How do you grip a helix whose face offers mostly alanines and other short side chains? That is the problem on this nuclear transport factor 2 family protein from Gemmatimonadaceae, where a largely nonpolar patch is bordered by arginines and other polar groups.

Target: MDQASEAAVVRTSRAAQNLAIAVGDTAQVSSYWTDDVEIRRGLGQLVVGRNAYLRLFVPDSVAVERGTALVYERAPTSVEVSAQWPLAYEAGEWIAHLGGVSGPAVIRGRYSAQWVKRGVRWLIRGEVYVALSCAGVGCSYAAAP

Starting 75-residue minibinder: SLDDITDEDLAAFMKLFAKIMERAGRGAESVRRFFRKLTKEQLKLLMMQFLKVVEEDLGEDEDAQRFLREYKRRR

Structure prediction before any mutation:
Amino acid sequence: MDQASEAAVVRTSRAAQNLAIAVGDTAQVSSYWTDDVEIRRGLGQLVVGRNAYLRLFVPDSVAVERGTALVYERAPTSVEVSAQWPLAYEAGEWIAHLGGVSGPAVIRGRYSAQWVKRGVRWLIRGEVYVALSCAGVGCSYAAAP
Amino acid sequence: SLDDITDEDLAAFMKLFAKIMERAGRGAESVRRFFRKLTKEQLKLLMMQFLKVVEEDLGEDEDAQRFLREYKRRR
């Protein structure tokens, strides 16, 4: 399979995961990670493992009731598939939306991701996020995202 | 801008999207279940993101190019 076709799978998978996050489909969200995925979150927290990372996408009922739950969106600006190895590099912008995908953007930044192909599936093995700007209540988050 | 997307556009989009996801090892039932959880508005948003994928990465995929040609023809 050529590199452009593989890049399309990666981009399509990211788009599907974005929407799964927006609708709260945690099974679909986690299906794109390796079981040992590692994430450096936008304010510096290290998260290791699919289950640990998924916990951050389960709605907090207090936050939902207050309208302060964050919904993350990742917008790739590039995807590069290795010619030699079953690896891909994704880079882009990320946005935390308050109260849903249509809510105001309250934190913005950039991210990168390493994808690995296992069998026919592309899975995210690692992500690095950096928070670069905030608005409104987004400026009050000390430990989150 | 999403108002321009018709049910015919969405049906063609879902067919192509599902083909790509099946090639990526995402079974047909899983894809159908995913689509059933989306509102029409959410499907349109996914389609708009997917059009970028078609244009940037699928220039030599005949199914994707047929999709793009038909989408443009209906405009």
């Amino acid at each position: 399979m050529d590199q452009a076709s593989e890049a399309a799978v990666v981009r399509t998978s990211r788009a599907a995961q974005n929407l799964a996050i927006a609708v709260g489909d945690t099974a679909q969200v986690s299906s794109y990670w390796t079981d040992d995925v590692e994430i450096r979150r936008g304010l510096g927290q290290l998260v290791v493992g699919r289950n640990a990372y998924l916990r951050l996408f389960v709605p907090d009922s207090v936050a939902v009731e207050r309208g302060t739950a964050l919904v993350y969106e990742r917008a790739p600006t590039s995807v590069e598939v290795s010619a030699q190895w079953p690896l891909a590099y994704e880079a882009g912008e990320w946005i935390a939306h308050l109260g849903g995908v249509s809510g105001p953007a309250v934190i913005r930044g950039r991210y990168s991701a390493q994808w690995v192909k296992r069998g026919v599936r592309w899975l995210i093995r690692g992500e690095v996020y950096v928070a670069l700007s905030c608005a409104g209540v987004g400026c009050s988050y000390a430990a989150a995202p | 801008s999403l108002d321009d997307i018709t049910d015919e556009d969405l049906a063609a989009f879902m067919k192509l999207f599902a083909k790509i996801m099946e090639r990526a090892g995402r079974g047909a039932e899983s894809v159908r279940r995913f689509f059933r959880k989306l509102t029409k508005e959410q499907l349109k948003l996914l389609m708009m993101q997917f059009l970028k994928v078609v244009e940037e990465d699928l220039g030599e995929d005949e199914d994707a190019q047929r999709f793009l040609r038909e989408y443009k023809r209906r405009r």

All structures and binding outcomes here are computed; none has been measured. Each design is compared with the baseline, the best so far, and its edits carry forward only if it takes over that role.

The first design changes M to H at position 21 and F to L at position 50, producing much looser predicted binding. Both original residues lie against target T12, with binder M21 also reaching target Y32. A polar ring and a shorter side chain may cover this patch poorly, but no reliable pose emerges to check.

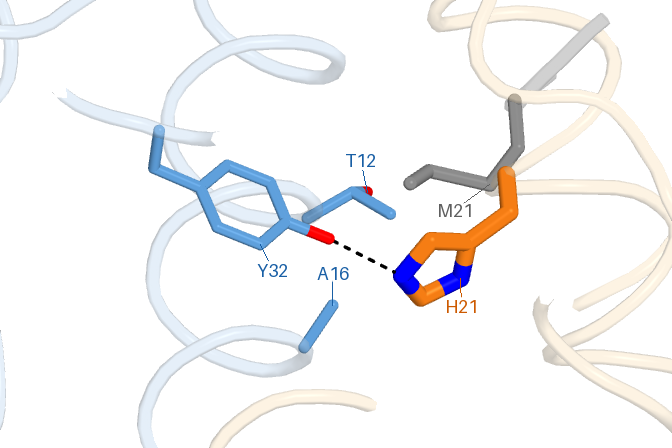
M to H at position 21 near target T12, A16 and Y32, with the old side chain gray, the new one orange and target residues blue. In every panel, a dashed line is a polar contact in that particular model; some don't hold up in repeat predictions, and the text doesn't count them.

Next come A to Y at position 24 and G to R at position 25: a probable large impairment. Binder A24 sits against target V9, and the loop backbone at G25 hydrogen-bonds to target R121. The variant cannot be placed with confidence; crowding or charge repulsion could be responsible.

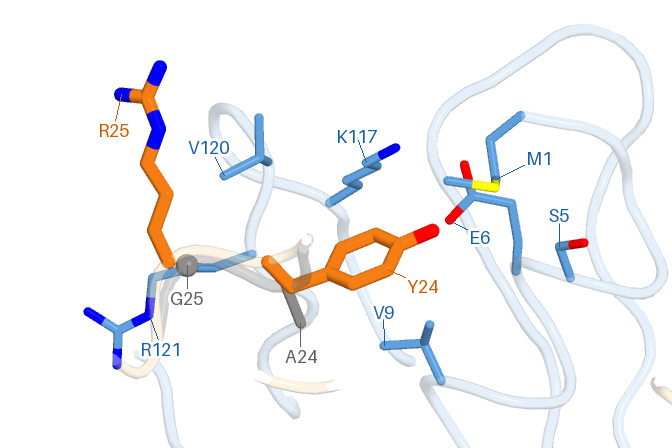
A to Y at position 24 and G to R at position 25, near target V9, V120 and R121.

With I to Y at position 20 and A to L at position 24, predicted affinity slips. Binder L24 still meets target V9, but Y20 only grazes the V9 and T12 that isoleucine covered. Binder M21 also loses target T12 and Y32, suggesting that the added bulk unseats the first helix.

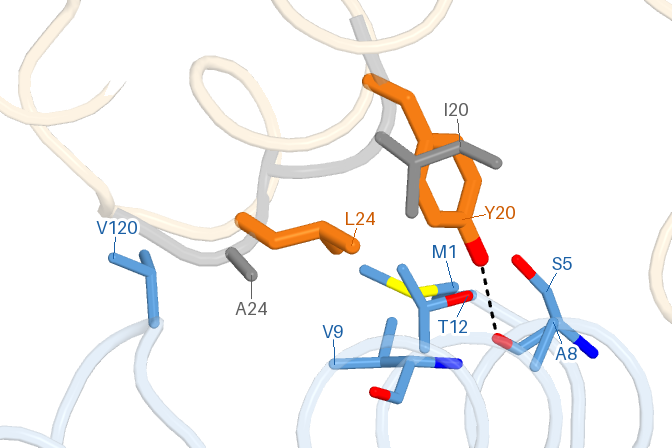
I to Y at position 20 and A to L at position 24, near target A8, V9 and T12.

Changing G to K at position 25 and S to R at position 30 presumably makes the binder far inferior to the baseline. Binder S30 only brushes target Q28, whereas G25 bonds to target R121. Lysine might strain the loop or repel that arginine, though without a trustworthy pose this is conjecture.

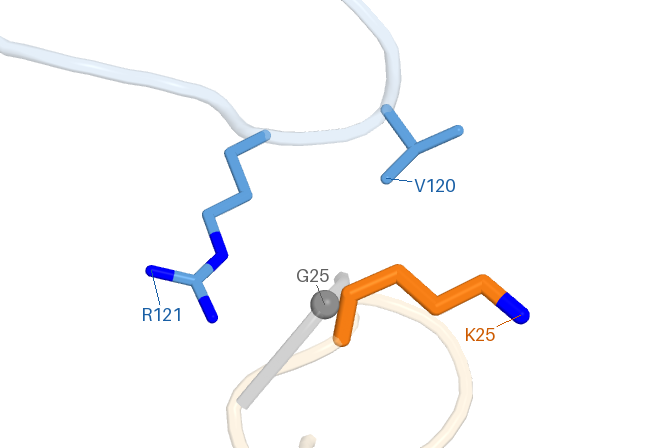
G to K at position 25, beside target V120 and R121.

R to M at position 26 with Q to A at position 49 renders the modelled binder less sticky. Binder R26 hydrogen-bonds to target S31 and lies along Y32 and R121; methionine gives up those bonds and hardly reaches the surface. Alanine meanwhile nearly lets go of target A15, so either edit could matter.

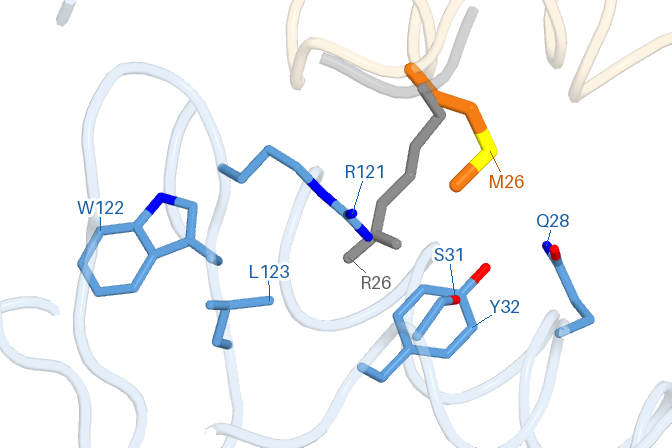
R to M at position 26, near target S31, Y32 and R121.

For the binder carrying L to M at position 46, predicted association is on par with the baseline, which stays. This third-helix residue keeps target L19 but releases A15. Binder F17 picks up target A15 and A16, perhaps offsetting losses elsewhere.

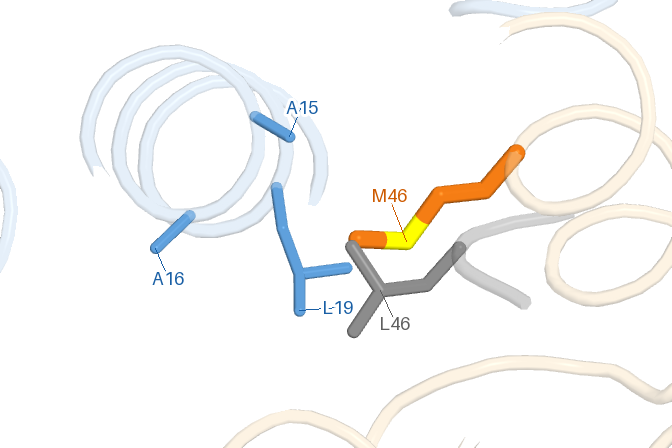
L to M at position 46, near target A15, A16 and L19.

F to W at position 17 plus G to E at position 25 produces much looser computed binding, with no dependable pose. Binder F17 rests on target T12, where tryptophan may be too large. Negative substitutions at position 25 have now accompanied the same result as positive ones, hinting that glycine's size or backbone freedom matters more than charge.

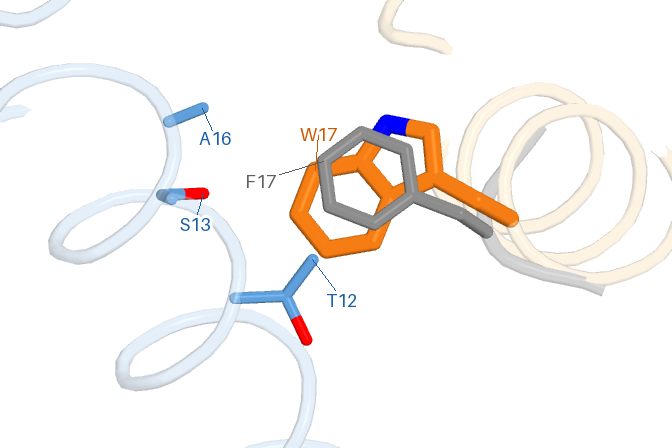
F to W at position 17, with the variant laid onto the earlier design's pose near target T12, S13 and A16.

Now take R to Q at position 26: a probable wash, leaving the baseline unchanged. Glutamine trades arginine's hydrogen bonds to target S31 for one to Y32, while binder G25 loses its bond to target R121. A different polar anchor can apparently serve here.

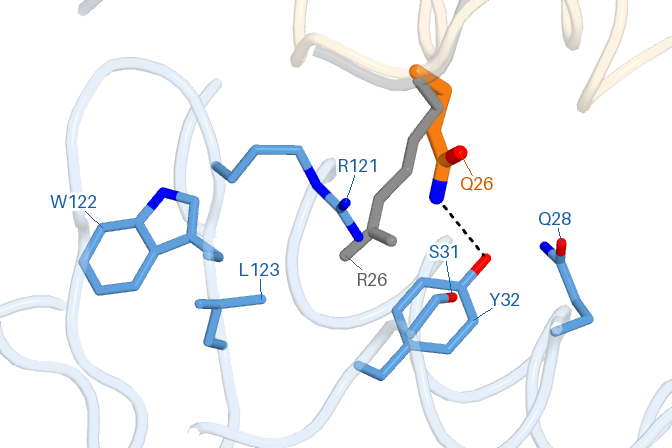
R to Q at position 26, near target S31, Y32 and R121.

With F to W at position 50, predicted affinity is preserved, and the baseline stands. The indole hydrogen-bonds to target T12, where phenylalanine made nonpolar contact. Binder K37 loses its salt bridge to target D25, so the changes may cancel.

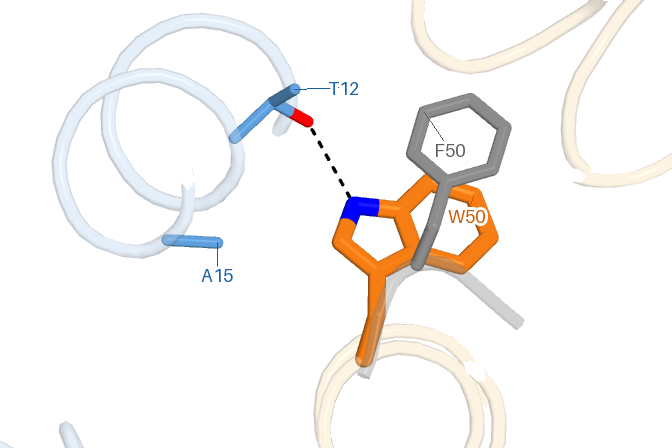
F to W at position 50, near target T12 and A15.

E to R at position 41 with D to N at position 57 presumably makes the binder far superior, and this pair becomes the new baseline. Binder E41 had no lasting target contact, and R41 only skims target S102. Binder N57 stays on target A8, leaves A7, and replaces a salt bridge to R11 with a hydrogen bond. These contacts hardly explain so large a gain. A neutral amide may be cheaper to bury, or the more positive overall charge may help; neither edit is tested alone.

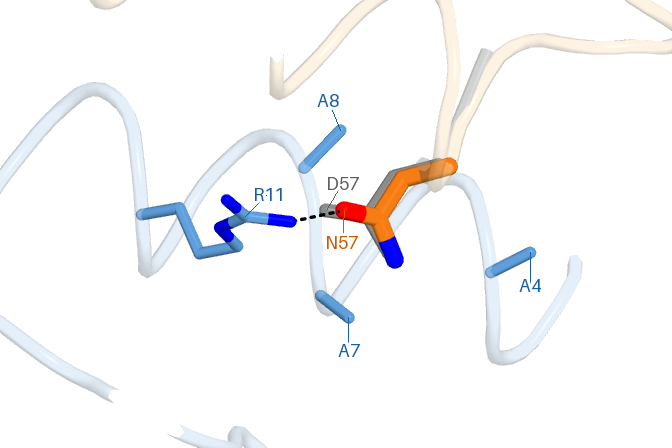
D to N at position 57, near target A7, A8 and R11.

On that background, A to L at position 24 renders the modelled binder far less sticky. The alanine lightly touches target V9, V120 and R121, while the leucine variant finds no convincing pose. Light contact evidently need not mean spare room.

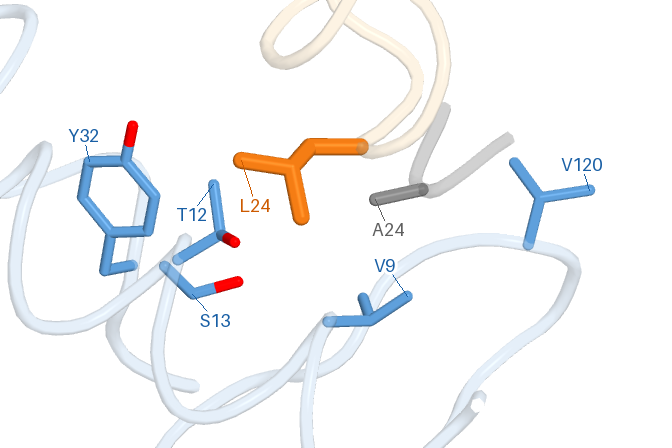
A to L at position 24, near target V9, Y32 and V120.

For the binder carrying A to T at position 24, predicted association is strongly disfavored. Threonine grazes target S13, V120 and R121, but the pose shifts, and binder F17, F34 and L38 lose target T12, A16 and L19, respectively. Even a small branched side chain seems to disturb the fit.

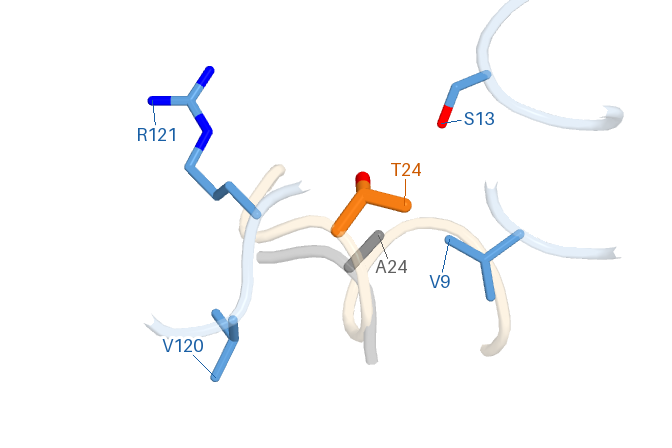
A to T at position 24, near target V9, S13, V120 and R121.

R to H at position 26 with L to F at position 46 produces much looser predicted binding. Phenylalanine adds target A16 to its contacts with A15 and L19. Histidine still lies against target Y32 and R121 but forfeits the hydrogen bonds to S31, a plausible cost, though the ring at position 46 could also contribute.

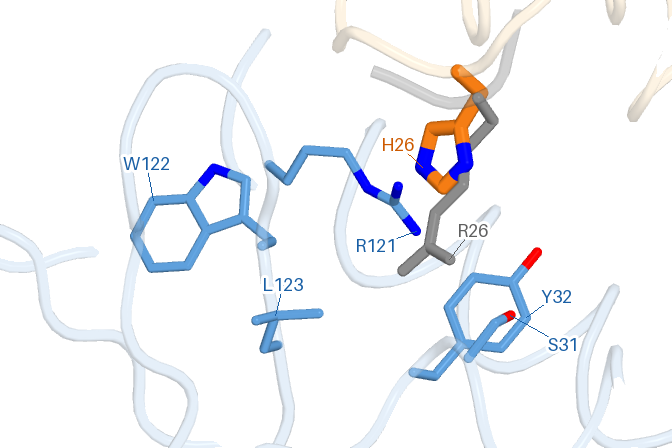
R to H at position 26, near target S31, Y32 and R121.

Then comes R to M at position 26 by itself: a probable large impairment. Methionine retains only target Y32, and binder G25 loses its bond to target R121. Removing the positive charge beside that arginine brings no net benefit. Given the earlier glutamine result, hydrogen bonding is likely what this position needs.

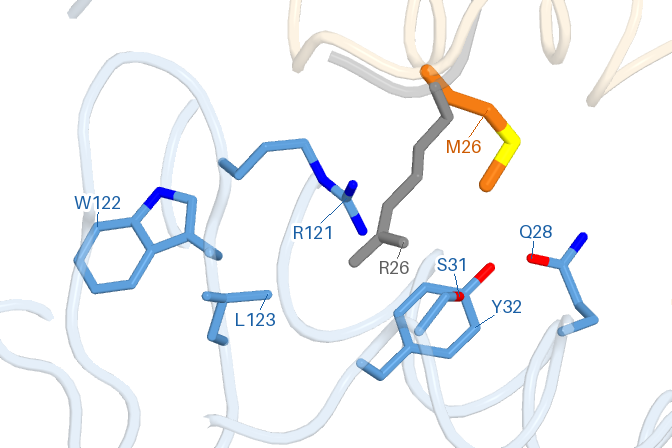
R to M at position 26, near target Q28, S31, Y32 and R121.

With V to R at position 53 and N to H at position 57, computed affinity drops sharply. In a shifted pose, binder R53 leaves target A8 and R11 for A75 and a salt bridge with E73, while H57 hydrogen-bonds to target R11 and the P76 backbone. Binder E56 loses its bridge to target R11, and binder L58 leaves target A8. The new polar contacts apparently cannot repay the lost fit.

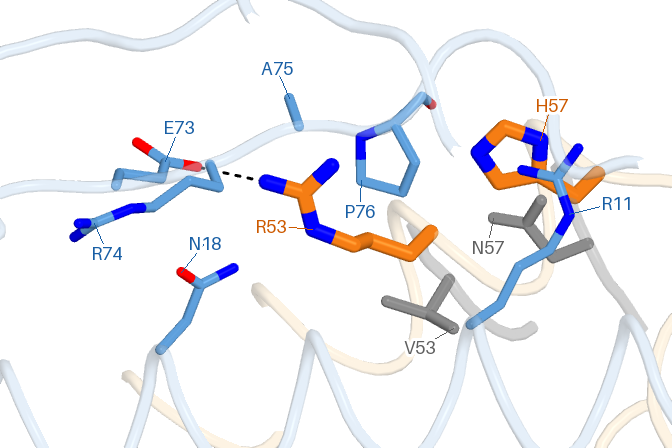
V to R at position 53 and N to H at position 57, with the old binder laid onto the new pose near target R11, E73 and P76.

M to L at position 21 presumably makes the binder superior to the baseline, and it carries forward. Leucine keeps target T12 and exchanges Y32 for A16. Binder F17 gains target A15, although binder F50 loses target T12. A compact, branched hydrocarbon may suit this shallow surface better than flexible methionine.

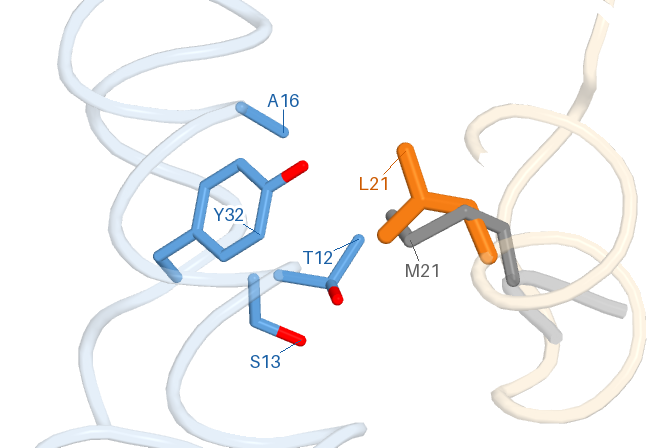
M to L at position 21, near target T12, A16 and Y32.

The overall best therefore carries L21, R41 and N57, and is predicted to bind far better than the start.

Final sequence: SLDDITDEDLAAFMKLFAKILERAGRGAESVRRFFRKLTKRQLKLLMMQFLKVVEENLGEDEDAQRFLREYKRRR

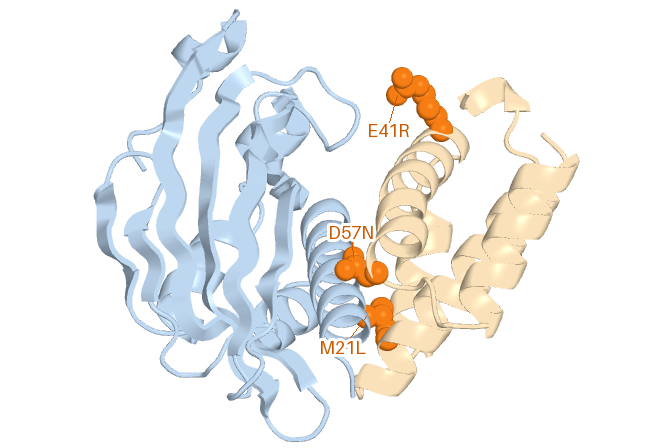
The final complex, with the target pale blue, the binder pale orange and side chains that differ from the start as orange spheres.

For this target, the predictions favor a close nonpolar cover: binder F17, I20 and L21 over the target surface around V9, T12 and A16; binder F34, F35, L38 and L46 around target L19; and binder V53 and L58 at target A8. At the edges, they favor a hydrogen-bonding side chain at binder position 26, arginine or possibly glutamine, with binder E56 and N57 facing target R11. Binder N57 is supported only together with R41.

They argue against enlarging binder A24, putting methionine at position 26, or trading the fit at target A8 for new polar contacts. Keeping binder G25 also looks prudent, although every replacement came with a second edit.